# Mutating a nanobody against an SH2 domain-containing protein

A helical tyrosine, with a glutamine just before it and a lysine four residues on, offered both an aromatic face and a hydrogen-bonding hydroxyl. It belonged to the target, an SH2 domain-containing protein.

Target sequence: MAACDPGSDDNHLSEAEWYWGNISREEVNEMMRNTPDGTFLVRDASSKVKGEYTLTLRKDGSNRLIKIFHQEGKYGFSEPLGFPSMVDLIQYYQNKSLAQYNSKLDTRLLYPISRYQSVSSPLQELQSKRTAIEAFSEIIRIFEEECETQERYNVTHQEERSWYVGGMRRKEAEELLKGKRDGTFLIRDSQTQKGSFACSVVVDGEVKHCVIYRTSTGYGFAEPYNLYSSLRELVLHYRHTSLIQHNQQLNVTLAWPALSQQPS

Starting nanobody: QVKLQESGGGLVQPGESLTLSCAVSVRIDDIFRMGWYRQAPGKQREMVASINFLGRTNYLDSVKGRFTVSRDNTKNTVKLQMNSLKPEDTAIYYCNALYPFGGRLLEYWGQGTQVTVSS

The two are predicted to dock like this:
């Protein structure tokens, strides 16, 4: 193999949300109780043998334990090991059923249990009464992560959540953007033209609304600029290019996603 | 059991372009990684380009910007567009696939297609 194939350098296991490291089987059993089929995580194997991991997968109401081997920089369920990283192995089976490996495991790895979404002491966070504000904020964060699980399995772009608000109505968008700086924006479903979208953006202290057309050549604000294959590409372009050439009242870029996690 | 069939090789002049194609006998979206390798006379086989199941590509430094690998899942093919060909690109080009089966990741090779860039 050529030297320009770095293996797992770009796929850091320690950063993977579903990798829990050195946790016990009993802890996993508690976390996975009553979870749907396709729920999974990876942990270090109990054997203490370096290069062995356990994938725990929920299937037919029970936990299925699958050993993952790591030798000479490669990962797999059995020899020959060929996956260049744990992340590559897991990503493959997030897209393809494990029935290829074991016919009784006809599911994909659908729902990672994320250690980043867990509050510290996860079992105790729901039992403990902290200040009402802290506890309420944490519960909302947890529920937002649960509601977004389906988007992860569709390879949803995380930056889209910072500006895409779905079916939010025009007046709600105006309230969300009220008082925000110029260039603060969101994208919502159009309420008047099915299959279209709308961009709401602050310009000179006022919220302006623009239709985003979906045409055979792409998304855009107006011909001949309906050229973008996705809303994401449209937003990225106009982050640095003013909308003024489409409407003189829109001398602004799409600079500040409305749902950015920055406190203000 | 996976069969790979290359096509599109030939004789060209420097600066010209060729498109190599590789047809596979299994669904290409089940393949973990497809690759193009080449071997010139007296040299070791080297990876030229690869594309994985997510569409992520990698290229040999000497072909970056000149070669493009792509997949067509509906036609079960992977292609290598080779632009601005140079005499040092002369080689037999092989299609390669890493295919998961039975918990293993199996490697398959095509028979190769000759690319000759004559000065």

All structures and binding outcomes here were computed, not measured. Numbering ran sequentially along each chain rather than by an antibody scheme. The starting nanobody could not be placed reliably on the target.

## Variant 1: Tyr99→Asp

Tyr99→Asp, in the nanobody's CDR3, was predicted to bind worse than the start. An aromatic ring gave way to a short acid, but neither design had a dependable pose to explain the loss.

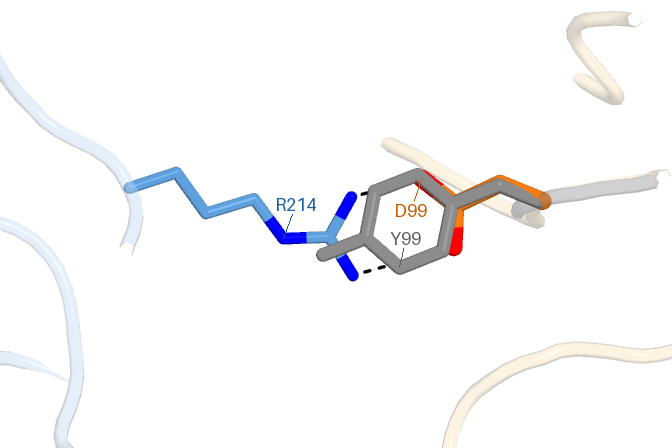
Tyr99→Asp near target Arg214, with the old binder overlaid on the new pose, the old side chain gray, the new one orange and the target blue. Each close-up shows one of several predicted models, with close polar atoms joined by dashes; the text follows the consensus of the predictions, so the two can differ.

## Variant 2: Asp30→Tyr

Asp30→Tyr in CDR1 also underperformed the start in silico. It exchanged negative charge for aromatic bulk, and the placement stayed uncertain.

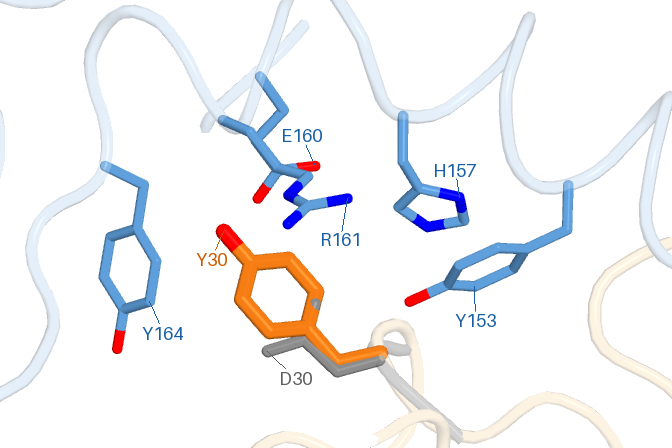
Asp30→Tyr in the new pose, with target Tyr153, His157 and Arg161.

## Variant 3: Phe32→Trp, Arg104→Leu, Leu105→Met

Combining Phe32→Trp in CDR1 with Arg104→Leu and Leu105→Met in CDR3 had a negative predicted effect. No reliable interface emerged, and the larger ring, lost charge and more flexible chain could not be judged separately.

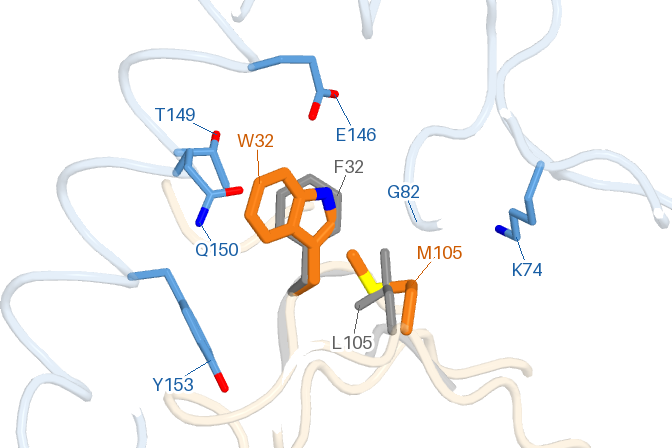
Phe32→Trp and Leu105→Met in the new pose, with target Lys74, Gly82 and Tyr153.

## Variant 4: Gly102→Ala

Gly102→Ala in CDR3 was inferior to the start by the score. The added methyl may have restricted the loop, though there were no trustworthy contacts to check this against.

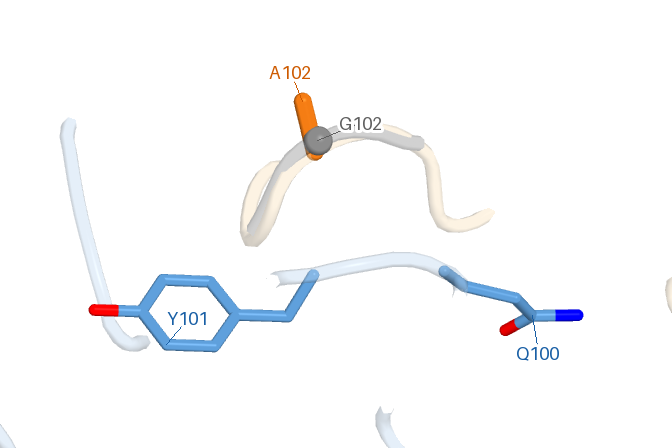
Gly102→Ala with target Gln100 and Tyr101.

## Variant 5: Leu105→His

Leu105→His was predicted to bind worse, leaving the start as the best design so far. With a polar ring replacing this CDR3 leucine, the pose remained unresolved, as did the cause.

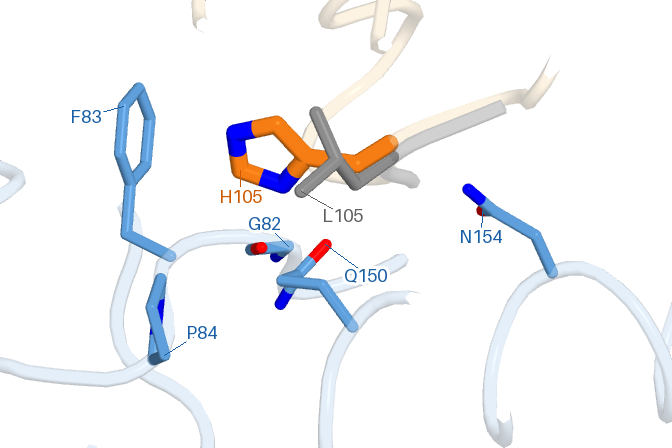
Leu105→His in the new pose, with target Gly82, Phe83 and Pro84.

## Variant 6: Leu54→Phe

Leu54→Phe in CDR2 was predicted to bind far better than the start. A credible pose appeared, with Phe54 lying against Asp88, Gln91 and Tyr92 on a target helix. The broad, flat ring probably covered these neighbouring turns better than a branched leucine could. This became the best design so far.

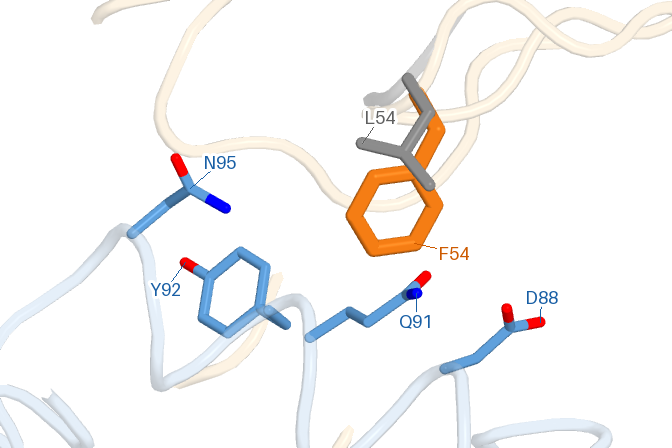
Leu54→Phe in the new pose, with target Asp88, Gln91, Tyr92 and Asn95.

## Variant 7: Asp29→Thr, Asn58→Asp, Arg104→Gly

Adding Asp29→Thr, Asn58→Asp and Arg104→Gly had a positive predicted effect, and all three were carried forward. In CDR1, Asp29 had formed a salt bridge and a backbone hydrogen bond with target Lys96, which Thr29 only grazed. Position 58 in CDR2 made no lasting contact before or after.

Arg104 had rested on target Ser78, Glu79 and Pro80, whereas Gly104 just brushed that loop. Binder Phe101 gained packing against target Pro80, and binder Gly103 lost its main-chain pairing with target Ser78. The lost contacts made the gain hard to explain. Glycine may have let CDR3 settle more comfortably, but no mutation was tested alone.

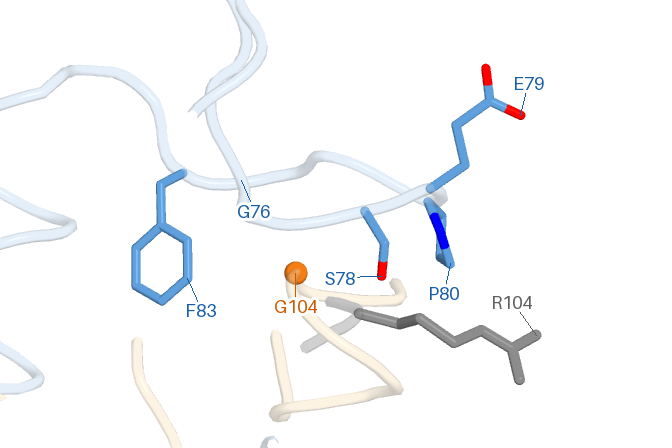
Arg104→Gly with target Ser78, Glu79, Pro80 and Phe83.

## Variant 8: Thr29→Leu, Phe53→Asn, Gly103→Asn

Thr29→Leu, Phe53→Asn and Gly103→Asn together were far inferior by the score to the best design so far, and the pose became unreliable. Thr29 had made little contact, but CDR2's Phe53 had covered target Tyr92, Asn95 and Lys96, while the Gly103 backbone had hydrogen-bonded to target Phe77 and Ser78. Either removing the ring or crowding that close backbone approach could have been responsible.

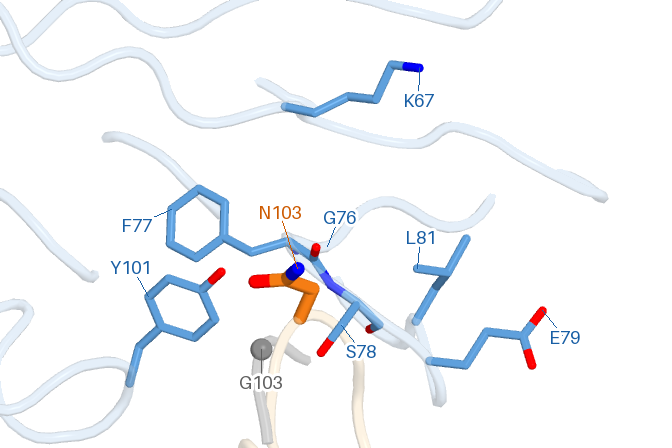
Gly103→Asn overlaid on the earlier pose, with target Phe77, Ser78 and Tyr101.

## Variant 9: Phe32→Asn, Phe54→Leu, Phe101→Pro

With Phe32→Asn, Phe54→Leu and Phe101→Pro, the nanobody was predicted to bind far worse. Phe32 had sat against target Phe83, Pro84, Asp88 and Tyr92, bridging loop and helix. Phe54 had met target Gln91, and Phe101 target Pro80. Stripping a ring from each CDR left no convincing pose, presumably through lost packing.

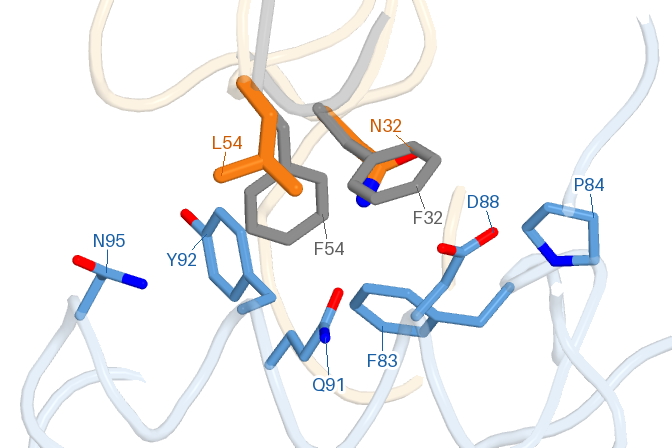
Phe32→Asn and Phe54→Leu overlaid on the earlier pose, with target Phe83, Gln91 and Tyr92.

## Variant 10: Asp58→Leu

Asp58→Leu had an essentially neutral predicted effect and was not kept. Neither side chain engaged the target steadily, which probably explained the indifference. Elsewhere, gains and losses appeared to cancel: Phe54 picked up target Asp88, Gly102 hydrogen-bonded to target Ser78 and Gln100, Phe101 left target Pro80, and Gly103 released target Ser78.

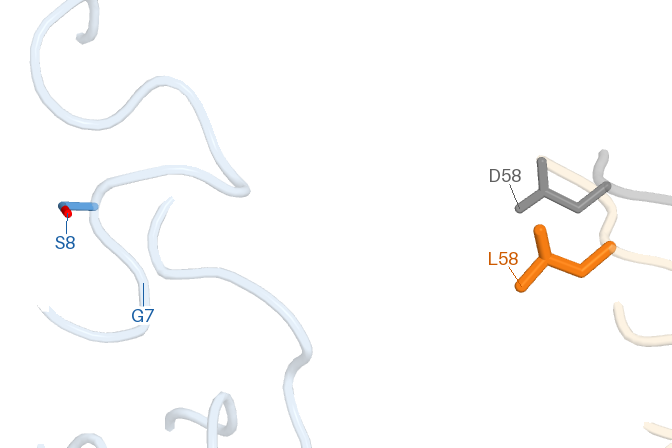
Asp58→Leu with target Gly7 and Ser8.

## Variant 11: Phe53→Asn, Asp58→Arg, Gly103→Ser

Phe53→Asn, Asp58→Arg and Gly103→Ser underperformed by a wide margin in silico, and the nanobody could no longer be placed. As in variant 8, both the ring against target Tyr92 and the glycine beside target Phe77 were replaced. The smaller serine brought no rescue, but the contributions of positions 53 and 103 remained entangled.

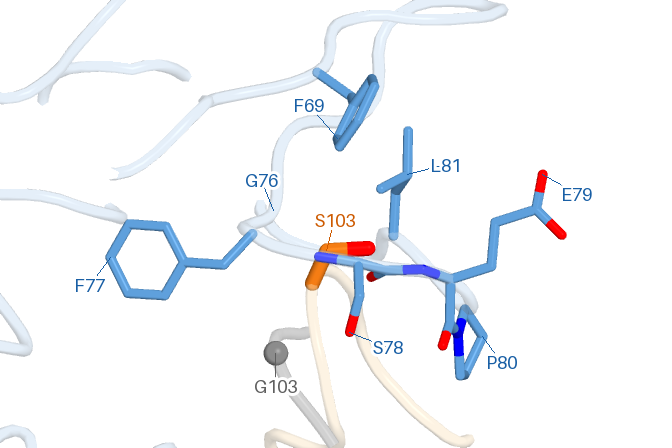
Gly103→Ser overlaid on the earlier pose, with target Gly76, Phe77 and Ser78.

## Variant 12: Leu105→Ala

Leu105→Ala was predicted to bind about as well as the best design so far, so leucine stayed. Alanine preserved the main-chain hydrogen bond with target Pro80 and the packing against target Gly82 and Phe83. Binder Leu98 and Pro100 also came against Gly82 and Phe83 respectively, perhaps compensating for the shorter side chain.

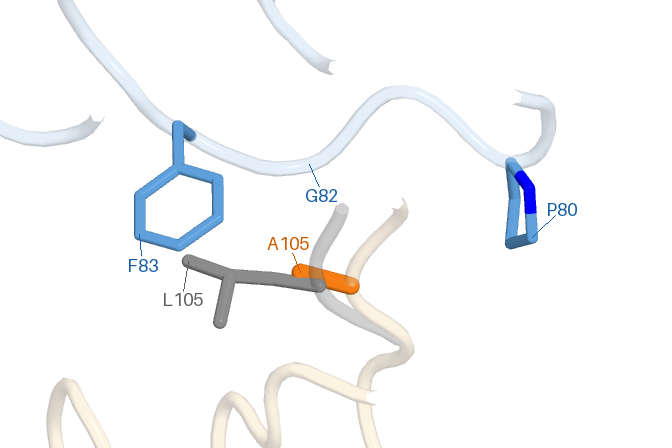
Leu105→Ala in the new pose, with target Pro80, Gly82 and Phe83.

## Variant 13: Phe32→Lys, Phe54→Leu, Asp58→His

The predicted effect of Phe32→Lys, Phe54→Leu and Asp58→His was strongly negative, and no dependable pose survived. A charged lysine probably suited the nonpolar surface of target Phe83 and Pro84 poorly, although the ring against target Gln91 disappeared at the same time.

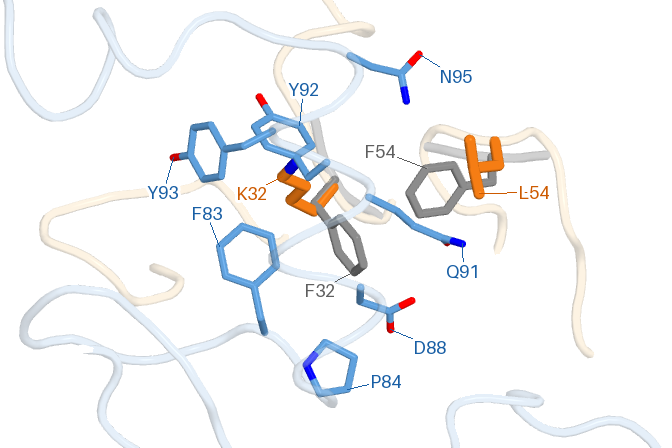
Phe32→Lys and Phe54→Leu overlaid on the earlier pose, with target Phe83, Pro84, Gln91 and Tyr92.

## Variant 14: Phe54→Leu, Asp58→Asn, Phe101→Pro

Phe54→Leu, Asp58→Asn and Phe101→Pro were inferior by the score, though a pose persisted. Leu54 only skimmed target Gln91 and Asn95, Pro101 and Asn58 made no steady contact, and Phe53 slipped off target Lys96. Variant 9 shared the mutations at 54 and 101 yet fared much worse, suggesting that Phe32 was important in holding the interface together.

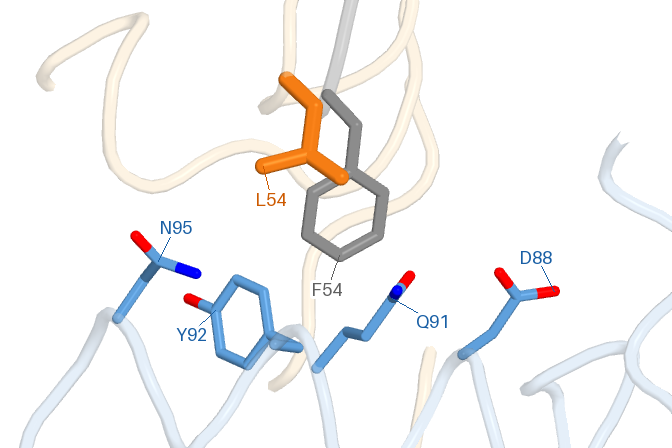
Phe54→Leu with target Asp88, Gln91, Tyr92 and Asn95.

## Variant 15: Asp30→Leu

Asp30→Leu alone was predicted to bind far worse. Asp30 had formed a salt bridge with target Lys96 and a backbone hydrogen bond to target Tyr92. Leucine could not pair with the lysine's charge, and the loss of a reliable pose suggested that this pairing helped anchor CDR1.

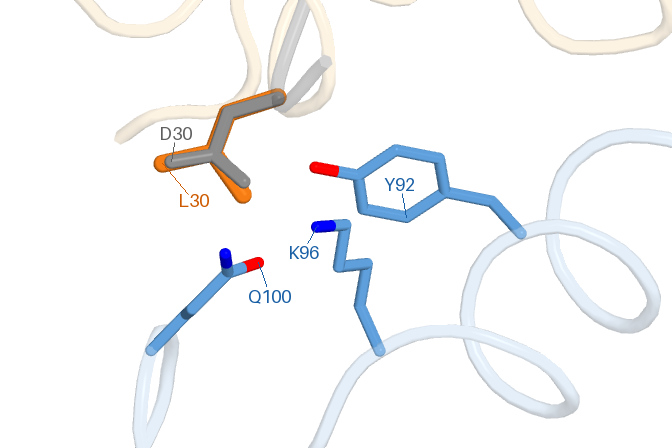
Asp30→Leu overlaid on the earlier pose, with target Tyr92, Lys96 and Gln100.

## Variant 16: Leu105→Ile

Leu105→Ile outperformed the best design so far in silico and was kept. Like leucine, isoleucine bonded to the backbone of target Pro80 and lay against target Gly82 and Phe83. The differences arose nearby: Pro100 met target Phe83, Gly102 hydrogen-bonded to target Ser78, and Gly103 switched to main-chain pairing with that serine, while Phe101 left Pro80. Isoleucine's branching close to the backbone may have favored a better-fitting CDR3 shape.

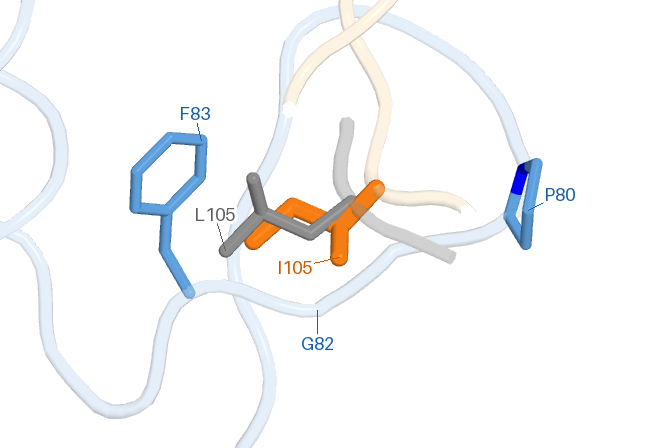
Leu105→Ile with target Pro80, Gly82 and Phe83.

## Variant 17: Asp58→Asn

Asp58→Asn was about level by the score with the Ile105 design and was not adopted. The pose shifted, but neither the acid nor the amide held a steady contact with the target.

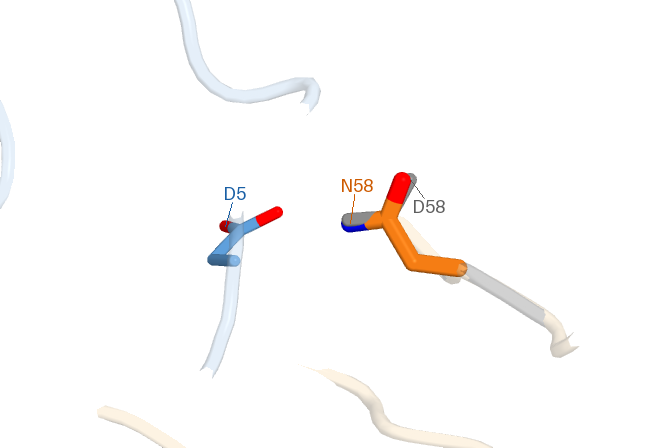
Asp58→Asn in the new pose, with target Asp5.

## What the target wanted from a binder

The best design overall was variant 16, carrying Asp29→Thr, Leu54→Phe, Asn58→Asp, Arg104→Gly and Leu105→Ile. It was predicted to bind far better than the start, through an interface modelled with moderate confidence.

Final nanobody: QVKLQESGGGLVQPGESLTLSCAVSVRITDIFRMGWYRQAPGKQREMVASINFFGRTDYLDSVKGRFTVSRDNTKNTVKLQMNSLKPEDTAIYYCNALYPFGGGILEYWGQGTQVTVSS

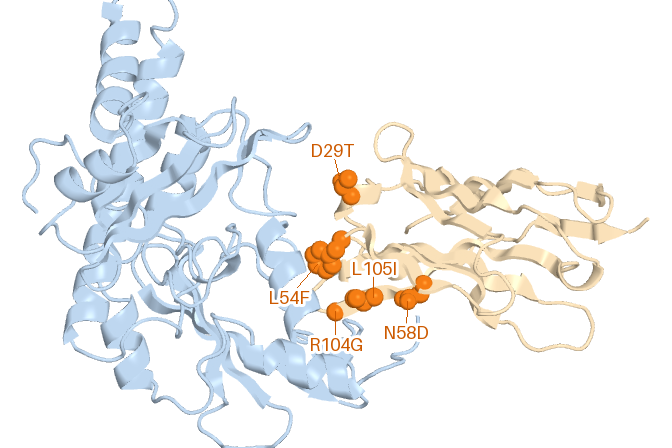
The final complex, with the target pale blue, the nanobody pale orange and the side chains that differed from the start as orange spheres.

The predictions favored aromatic rings around the target helix bearing Tyr92: Phe54 against target Asp88 and Gln91, Phe53 against target Tyr92, Asn95 and Lys96, and Phe32 against target Phe83, Pro84 and Asp88. Phe54 had the clearest support, since the others were only changed in combinations. Beside them, an acid at binder position 30 was favored opposite target Lys96.

Along the target loop from Phe77 to Phe83, the predictions favored a close backbone fit through binder Gly102, Gly103 and Ile105, with nonpolar packing from Pro100, Ile105 and Leu106. Isoleucine did best at 105, while position 58 accepted aspartate, asparagine or leucine about equally. The changes to avoid were removing the charge at 30, shrinking the ring at 54 to leucine and, less certainly, putting polar residues at 32 or 53 or adding side chains at 102 or 103.